# Designing a minibinder for a cyanobacterial DUF4351 protein

How does a small helical protein cover a greasy surface while also accommodating the charged groups beside it? This site on a DUF4351 domain-containing protein from Cyanophyceae poses that problem, with aliphatic and aromatic side chains from helix, strand and loop lying next to lysine and arginine.

The target sequence: MRFISPKTDFAFKKIFGSNRSQKILISFLNAIVYEGKNTIKSLEIIDPYNPGSTSTLKDTYLDVRAVLDNGSTVIIEMQVLNVEAFEKRVIYNIAKAYANQLDMGEKYTTLRPFIALTIADFFLFKNSAQMINRFRLKEEKQLFNYRDELTLIFLELPKFNKELSELETLSDKWIYFLKAAPSLDIIPESLAAVPEIGEALNIASRANLSNKELEELHKQEVFIGDRKGEINFAKVEQSLKLVSLLMRQKFGAVPPEVQAKIEQLSLEQLDRLVETILTFTTLDDLEQWLDN

The starting binder, 91 residues long: GPRKVSEEEFEEMMKKLKELFEEFKKTGSEEAFEKLYEEFREFFKLLGQNPNMQEWLRKYKEEHPELESLFLFMPLMYWLLSIFEGNFSSQ

Backbone model:
Amino acid sequence: MRFISPKTDFAFKKIFGSNRSQKILISFLNAIVYEGKNTIKSLEIIDPYNPGSTSTLKDTYLDVRAVLDNGSTVIIEMQVLNVEAFEKRVIYNIAKAYANQLDMGEKYTTLRPFIALTIADFFLFKNSAQMINRFRLKEEKQLFNYRDELTLIFLELPKFNKELSELETLSDKWIYFLKAAPSLDIIPESLAAVPEIGEALNIASRANLSNKELEELHKQEVFIGDRKGEINFAKVEQSLKLVSLLMRQKFGAVPPEVQAKIEQLSLEQLDRLVETILTFTTLDDLEQWLDN
Amino acid sequence: GPRKVSEEEFEEMMKKLKELFEEFKKTGSEEAFEKLYEEFREFFKLLGQNPNMQEWLRKYKEEHPELESLFLFMPLMYWLLSIFEGNFSSQ
Repeated sequence: MRFISPKTDFAFKKIFGSNRSQKILISFLNAIVYEGKNTIKSLEIIDPYNPGSTSTLKDTYLDVRAVLDNGSTVIIEMQVLNVEAFEKRVIYNIAKAYANQLDMGEKYTTLRPFIALTIADFFLFKNSAQMINRFRLKEEKQLFNYRDELTLIFLELPKFNKELSELETLSDKWIYFLKAAPSLDIIPESLAAVPEIGEALNIASRANLSNKELEELHKQEVFIGDRKGEINFAKVEQSLKLVSLLMRQKFGAVPPEVQAKIEQLSLEQLDRLVETILTFTTLDDLEQWLDN
Repeated sequence: GPRKVSEEEFEEMMKKLKELFEEFKKTGSEEAFEKLYEEFREFFKLLGQNPNMQEWLRKYKEEHPELESLFLFMPLMYWLLSIFEGNFSSQ
């Protein structure tokens, strides 16, 4: 049985933010936010996904929102596209969610502690090897009065490289689920040992989606694919301009057949070419590199 | 080098932050946020370069309790900008 990817906004909300998701979300948040400790015992999912309702998917919040038994508000976002302004978009989403909390009451003394979890399918903090980066805003007198009013957590999926046989913690297993669910033909024993992951995989089973849900999933997959193609095209154009500048500086006029070969390179090949082009002494060096 | 800020300029910046914050709260739009983001970036840069602004901010907060939501929001913005754009006080 084939599983959908949990990395689209629709699929993520269906799996982690539906009426069936309370235990799933508790297990996930304990793993990611609380480092595997059994801290959360209960929660209330806000505006849960309901496939049998008259609500439209276009008009619903696609983030997962919950109020925890400790009183905290949690907002969880799954981010797949690394666009030019991704830092501002992440900041915007967090700021908007927080500002909405400020407007929900007439008195700010009822402000709830706030946790924003951003799951990114791209690198965000390139100067850090840490897959999970946790940031806490604390009151000025932090030495003896500890209060987590604002907590930001960033999970960077590309920094997770464990294979199935290397999964040890609940966190490992949930992150593996996020990355590898669509590649599973059977449920591995190491994942099945976590009942909540088994239920998440059951919800993610393609056979359990309605035609309307399959249509929404397809639309998001097409949109994501198109946007990744646009981003890749823009990066290829930028790399080609850089390579062309460097070639003109080193070799002067470049034969049209060489230029055509360079224009057929992938982004990865162009990046490698940029790294090596300064070591070339003749145009023949470039031509040999292109033919291998 | 560091730009000196007068108390009059500080008050103009606070008025602008107030206006931009209210527009962002009203619309929730990316366009409104972009304007607010850029104004906060400049404000925090200058705040780090001008010790007097820190004292003026403290006094302004005491004098304007009606702006509580802005002052709850401001530390979040400072923190988000510092996480993603590095040190605001070094420039």

All structures and outcomes here are computed, and none has been checked by experiment. Every mutation is in the binder, and each step is built on, and compared with, the best design so far.

In the starting model, the binder's fourth helix lays Leu76, Trp79, Leu80, Ile83 and Phe84 across the nonpolar surface. Its Phe24, Phe33 and Tyr37 lean on a target helix, while its Glu30, Glu34 and Glu38 meet the nearby positive charges.

1. If p.Phe33Ile and p.Arg41Met are made together, would you expect a stronger or weaker binder? Far weaker, by prediction. Binder Phe33 originally rests against target Ile91, Tyr92 and Ala95, while binder Arg41, also in the second helix, sits near the like charge of target Lys88. The variant cannot be placed reliably on the target, so its contacts are unknown. Losing the ring may outweigh any relief from repulsion, but neither mutation is tested alone. Both are dropped.

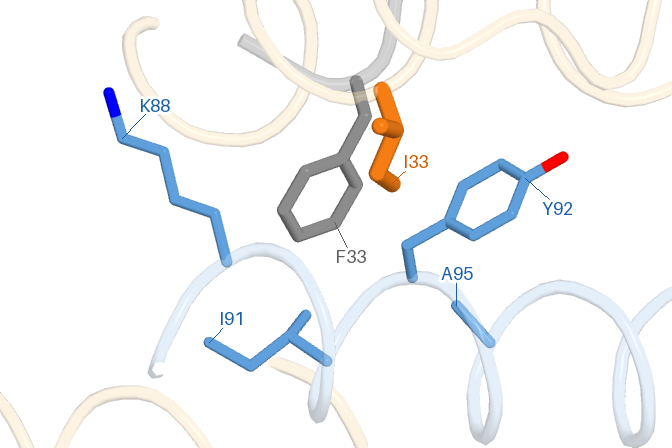
The p.Phe33Ile site, with the old side chain gray, the new one orange, and target Lys88, Ile91, Tyr92 and Ala95 blue. The close-ups each come from a single predicted structure, whose polar contacts are dashed; only those that persist from model to model count as bonds in the text.

2. Say we engineer p.Phe33Tyr and p.Leu76Ile into the binder: gain, loss, or no real change? A large predicted loss. Binder Tyr33 keeps target Ile91 and Tyr92 and hydrogen-bonds to the latter's backbone, but leaves Ala95. Binder Ile76 keeps target Tyr98 and Leu150 but loses Ile94, and binder Phe84 parts from target Leu124 and Phe125. An added hydroxyl or a shifted branch may be enough to disturb a close nonpolar fit. The starting design stays.

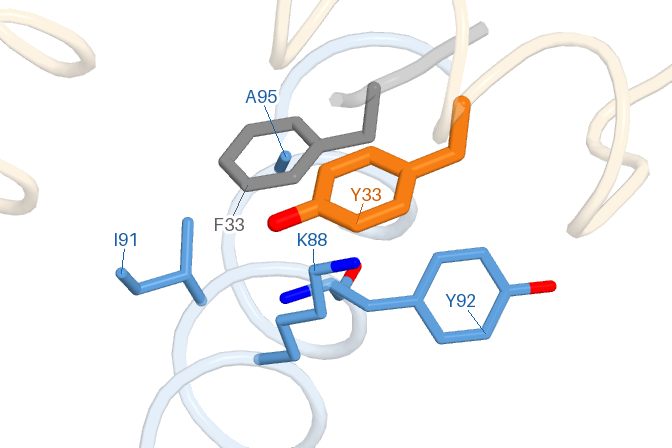
The p.Phe33Tyr site with target Lys88, Ile91, Tyr92 and Ala95.

3. Should p.Pro75Ala be avoided? No, it boosts predicted binding and is carried forward. In the binder's fourth helix, proline only grazes target Leu137, whereas alanine settles against target Phe144. Binder Lys61 gains a hydrogen bond to the backbone of target Leu143, and binder Ser69 replaces Leu72 against target Leu102. The salt bridge from binder Lys25 to target Asp103 goes, as does contact between binder Phe84 and target Leu124. Proline cannot donate a backbone hydrogen bond, so removing it plausibly helps this interface helix.

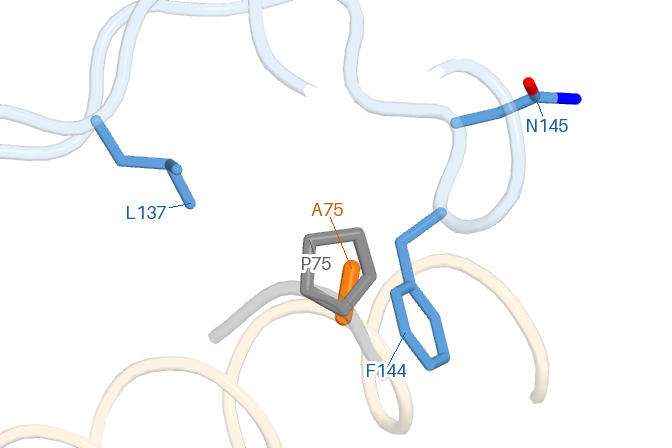
The p.Pro75Ala site with target Leu137, Phe144 and Asn145.

4. In your view, is p.Ser29Ile a gain or a loss for binding? Seemingly a loss, as modelled, so it is left behind. Either side chain in this binder loop only brushes target Tyr92, and binder Phe84 even regains target Leu124. The contacts do not explain the decline.

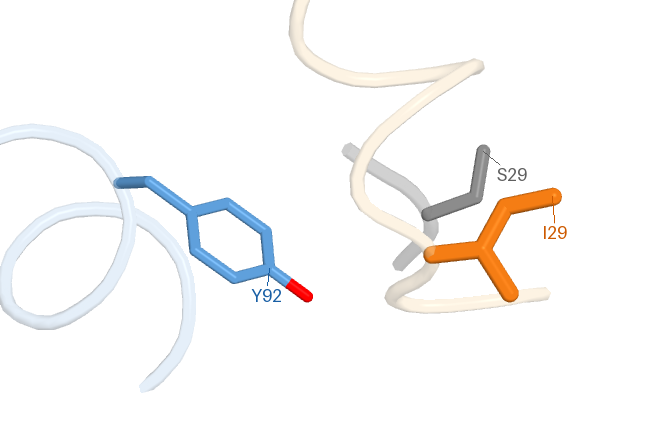
The p.Ser29Ile site with target Tyr92.

5. Can you order p.Arg58Asp without worrying about losing binding? Yes, predicted binding holds steady, though the mutation is not adopted. In the binder's third helix, arginine skims target Leu143 and aspartate skims target Gln142. Binder Phe44 and Leu47 lose target Phe144, and binder Gln54 loses target Leu143, at no evident cost. This position seems too peripheral for its charge to matter much.

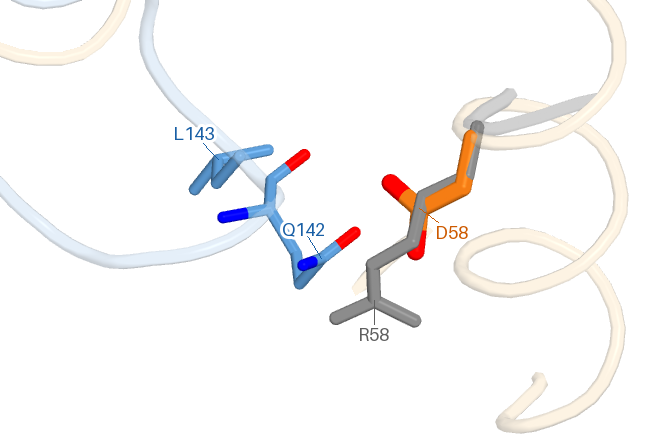
The p.Arg58Asp site with target Gln142 and Leu143.

6. If p.Trp79Leu is made, would you call the result stronger or weaker? Stronger, in the prediction, and it joins the best design so far. The tryptophan spans target Phe135, Arg136, Leu137, Leu150 and Leu152, mostly strand residues, of which leucine keeps Arg136, Leu137 and Leu152. Meanwhile, binder Tyr37, Leu72 and Leu76 pick up target Ile91, Leu102 and Ile94, respectively. A smaller nonpolar side chain may let the rest of the binder sit more snugly.

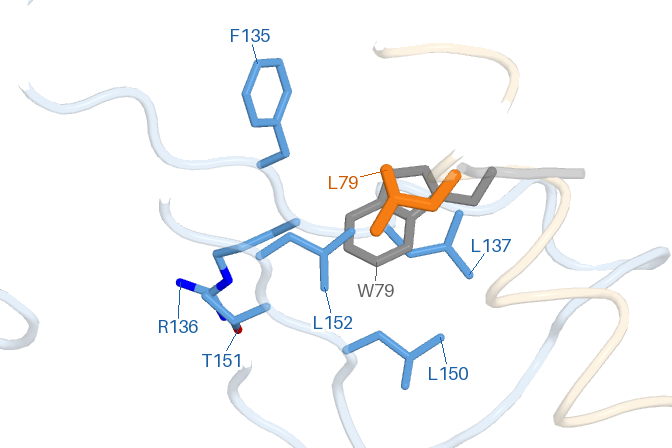
The p.Trp79Leu site with target Phe135, Arg136, Leu137, Leu150, Thr151 and Leu152.

7. Say we introduce p.Tyr37Pro and p.Phe84Met: gain, loss, or no real change? A large computed loss, and both are discarded. Beforehand, binder Tyr37 lies against target Lys88 and Ile91, and binder Phe84 nestles among target Glu87, Val90, Ile91, Leu124, Phe125 and Phe154. Afterward, no dependable arrangement of the complex emerges. Proline may disrupt the second helix, and methionine may fill the ring's space poorly, but their effects cannot be separated.

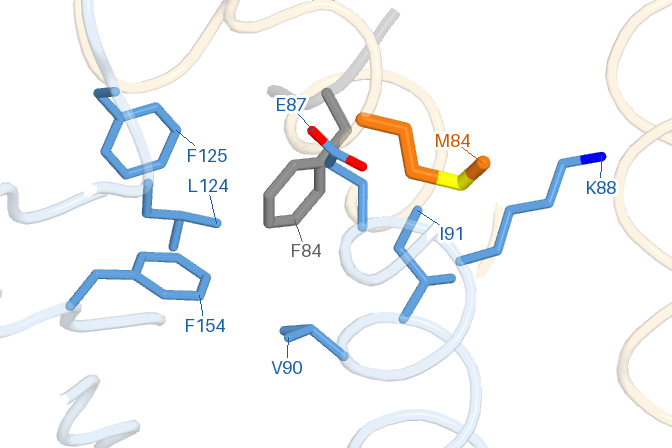
The p.Phe84Met site, with the variant laid onto the earlier design's pose, among target Glu87, Val90, Ile91, Leu124, Phe125 and Phe154.

8. Should p.Glu22Pro be avoided? Not necessarily; it is predicted to be neutral. Neither residue at this first-helix position keeps a consistent hold on the target, although binder Leu72 slips off target Leu102. Proline's cost evidently depends on where it sits. The best design so far is unchanged.

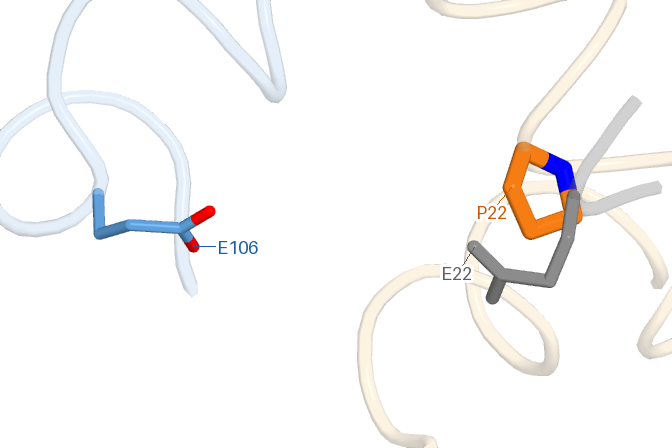
The p.Glu22Pro site with target Glu106.

9. Would you judge p.Glu22Asp a gain or a loss? Seemingly neither; the prediction is a wash, and glutamate stays. The shorter acid also finds no lasting partner, while binder Leu47 gains target Phe144. Together with the proline result, this suggests that the interface asks little of binder position 22.

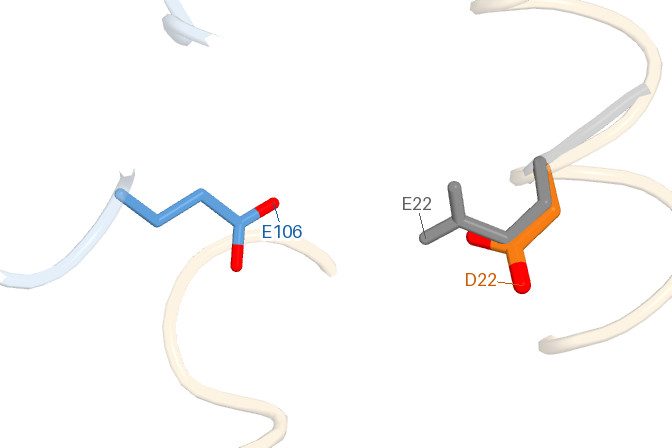
The p.Glu22Asp site with target Glu106.

10. Can you order p.Gly48Ala with p.Ala75Gly and keep binding? Yes, it is expected to hold steady, though neither is retained. Binder position 48, in the second helix, has no regular target contact either way. Binder Ala75 presses on target Phe144 and Tyr146, whereas glycine hardly reaches target Leu137 and Phe144. Binder Glu68 gains a salt bridge to target Arg147. Unless these changes offset each other, the benefit in step 3 may owe more to removing proline than to alanine's own contacts.

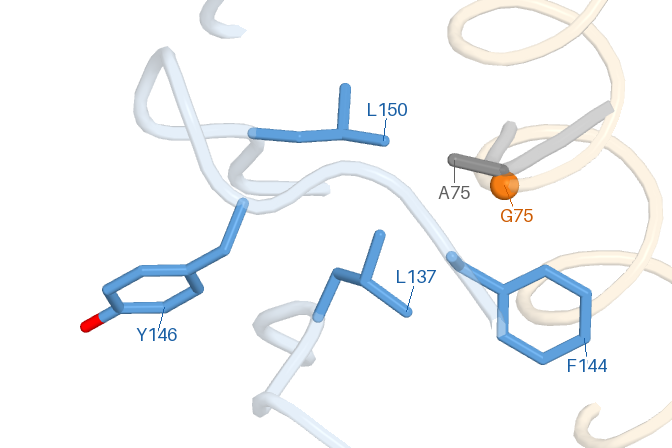
The p.Ala75Gly site with target Leu137, Phe144, Tyr146 and Leu150.

11. If p.Ser29Asp and p.Leu79Met are made, is the binder stronger or weaker? Neither; predicted binding is comparable, and the pair is set aside. Binder Asp29, like serine, just grazes target Tyr92. Binder Met79 adds target Phe135 and Leu150 to leucine's contacts. A flexible aliphatic chain appears acceptable here, but touching more residues need not improve a design.

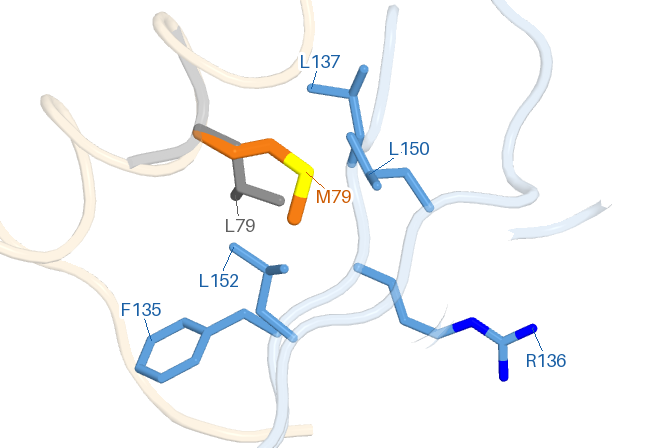
The p.Leu79Met site with target Phe135, Arg136, Leu137, Leu150 and Leu152.

12. Say we engineer in p.Lys61Gln and p.Leu72Ala: gain, loss, or no real change? A predicted gain, and both are kept. From the third helix, binder Gln61 preserves lysine's hydrogen bond to the target Leu143 backbone, adds one to the Asn145 backbone, and lies against target Phe144 and Asn145. In the fourth helix, binder Ala72 keeps target Tyr98 and Leu111 and trades Leu102 for Tyr146. Binder Phe21 now reaches target Leu102 and binder Tyr78 reaches target Leu143, while binder Phe84 loses target Leu124. An amide, which both donates and accepts hydrogen bonds, may suit this target loop, and alanine may make room, but neither earns the credit alone.

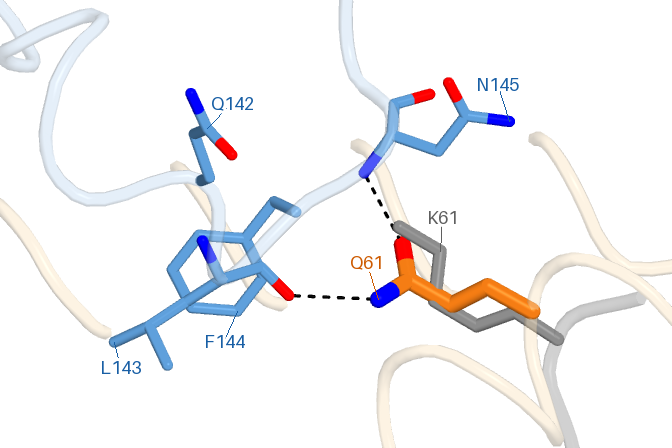
The p.Lys61Gln site with target Gln142, Leu143, Phe144 and Asn145.

13. Is p.Gln54Val one to avoid? Not necessarily; it is neutral in the model, and glutamine remains. Both side chains rest on target Leu143 from the binder's third helix, so this contact appears to accept either chemistry.

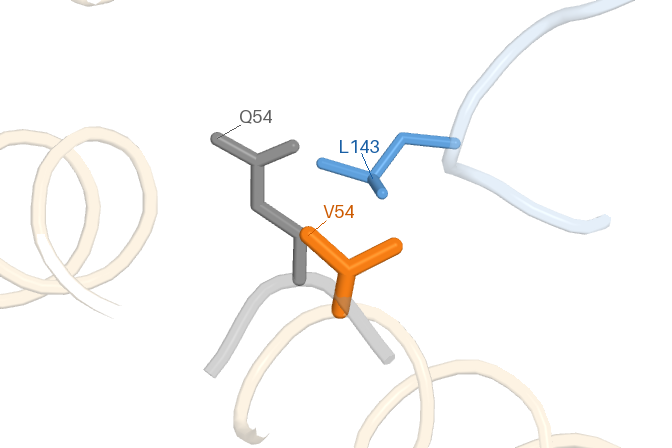
The p.Gln54Val site with target Leu143.

14. Is p.Glu68Asp with p.Leu76His a gain or a loss, in your view? Seemingly a large loss in predicted binding, so neither fourth-helix mutation is kept. Shortening binder Glu68 removes its contact with target Leu111. Binder Leu76 lies against target Ile94, Tyr98 and Leu152, whereas histidine meets target Tyr98, Phe114 and Leu150. A polar ring probably suits these greasy surroundings poorly, though the shorter acid may contribute.

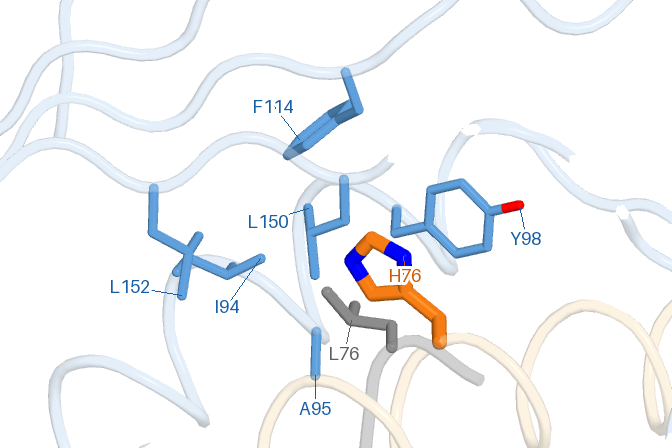
The p.Leu76His site with target Ile94, Ala95, Tyr98, Phe114, Leu150 and Leu152.

The best design overall comes from step 12 and carries p.Lys61Gln, p.Leu72Ala, p.Pro75Ala and p.Trp79Leu. It is predicted to be far better than the start, with a confidently modelled interface.

Its sequence: GPRKVSEEEFEEMMKKLKELFEEFKKTGSEEAFEKLYEEFREFFKLLGQNPNMQEWLRKYQEEHPELESLFAFMALMYLLLSIFEGNFSSQ

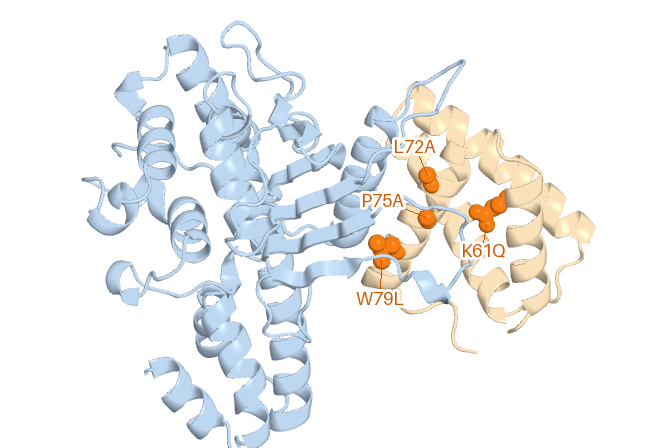
The final complex, with the target pale blue, the binder pale orange, and side chains that differ from the start as orange spheres.

The predictions favor a nonpolar fourth helix at the heart of the interface. Binder Leu76, Leu80, Ile83 and Phe84 cover the surface around target Ile91, Ile94, Phe125 and Leu152, with leucine, or perhaps methionine, preferred to tryptophan at binder position 79. Small residues suit binder positions 72 and 75, and binder Gln61, tested only alongside Ala72, engages the backbone of the target loop around Phe144. Binder aromatics at 24, 33 and 37 cover the target helix, and glutamates at 30, 34 and 38 pair with target Arg89 or Lys88, although no step tests those salt bridges.

The predictions disfavor proline at binder position 75 and isoleucine at 29. They also counsel caution in replacing binder Phe33, Tyr37, Leu76 or Phe84: every paired change involving one of these fares far worse, even when the chemistry looks conservative.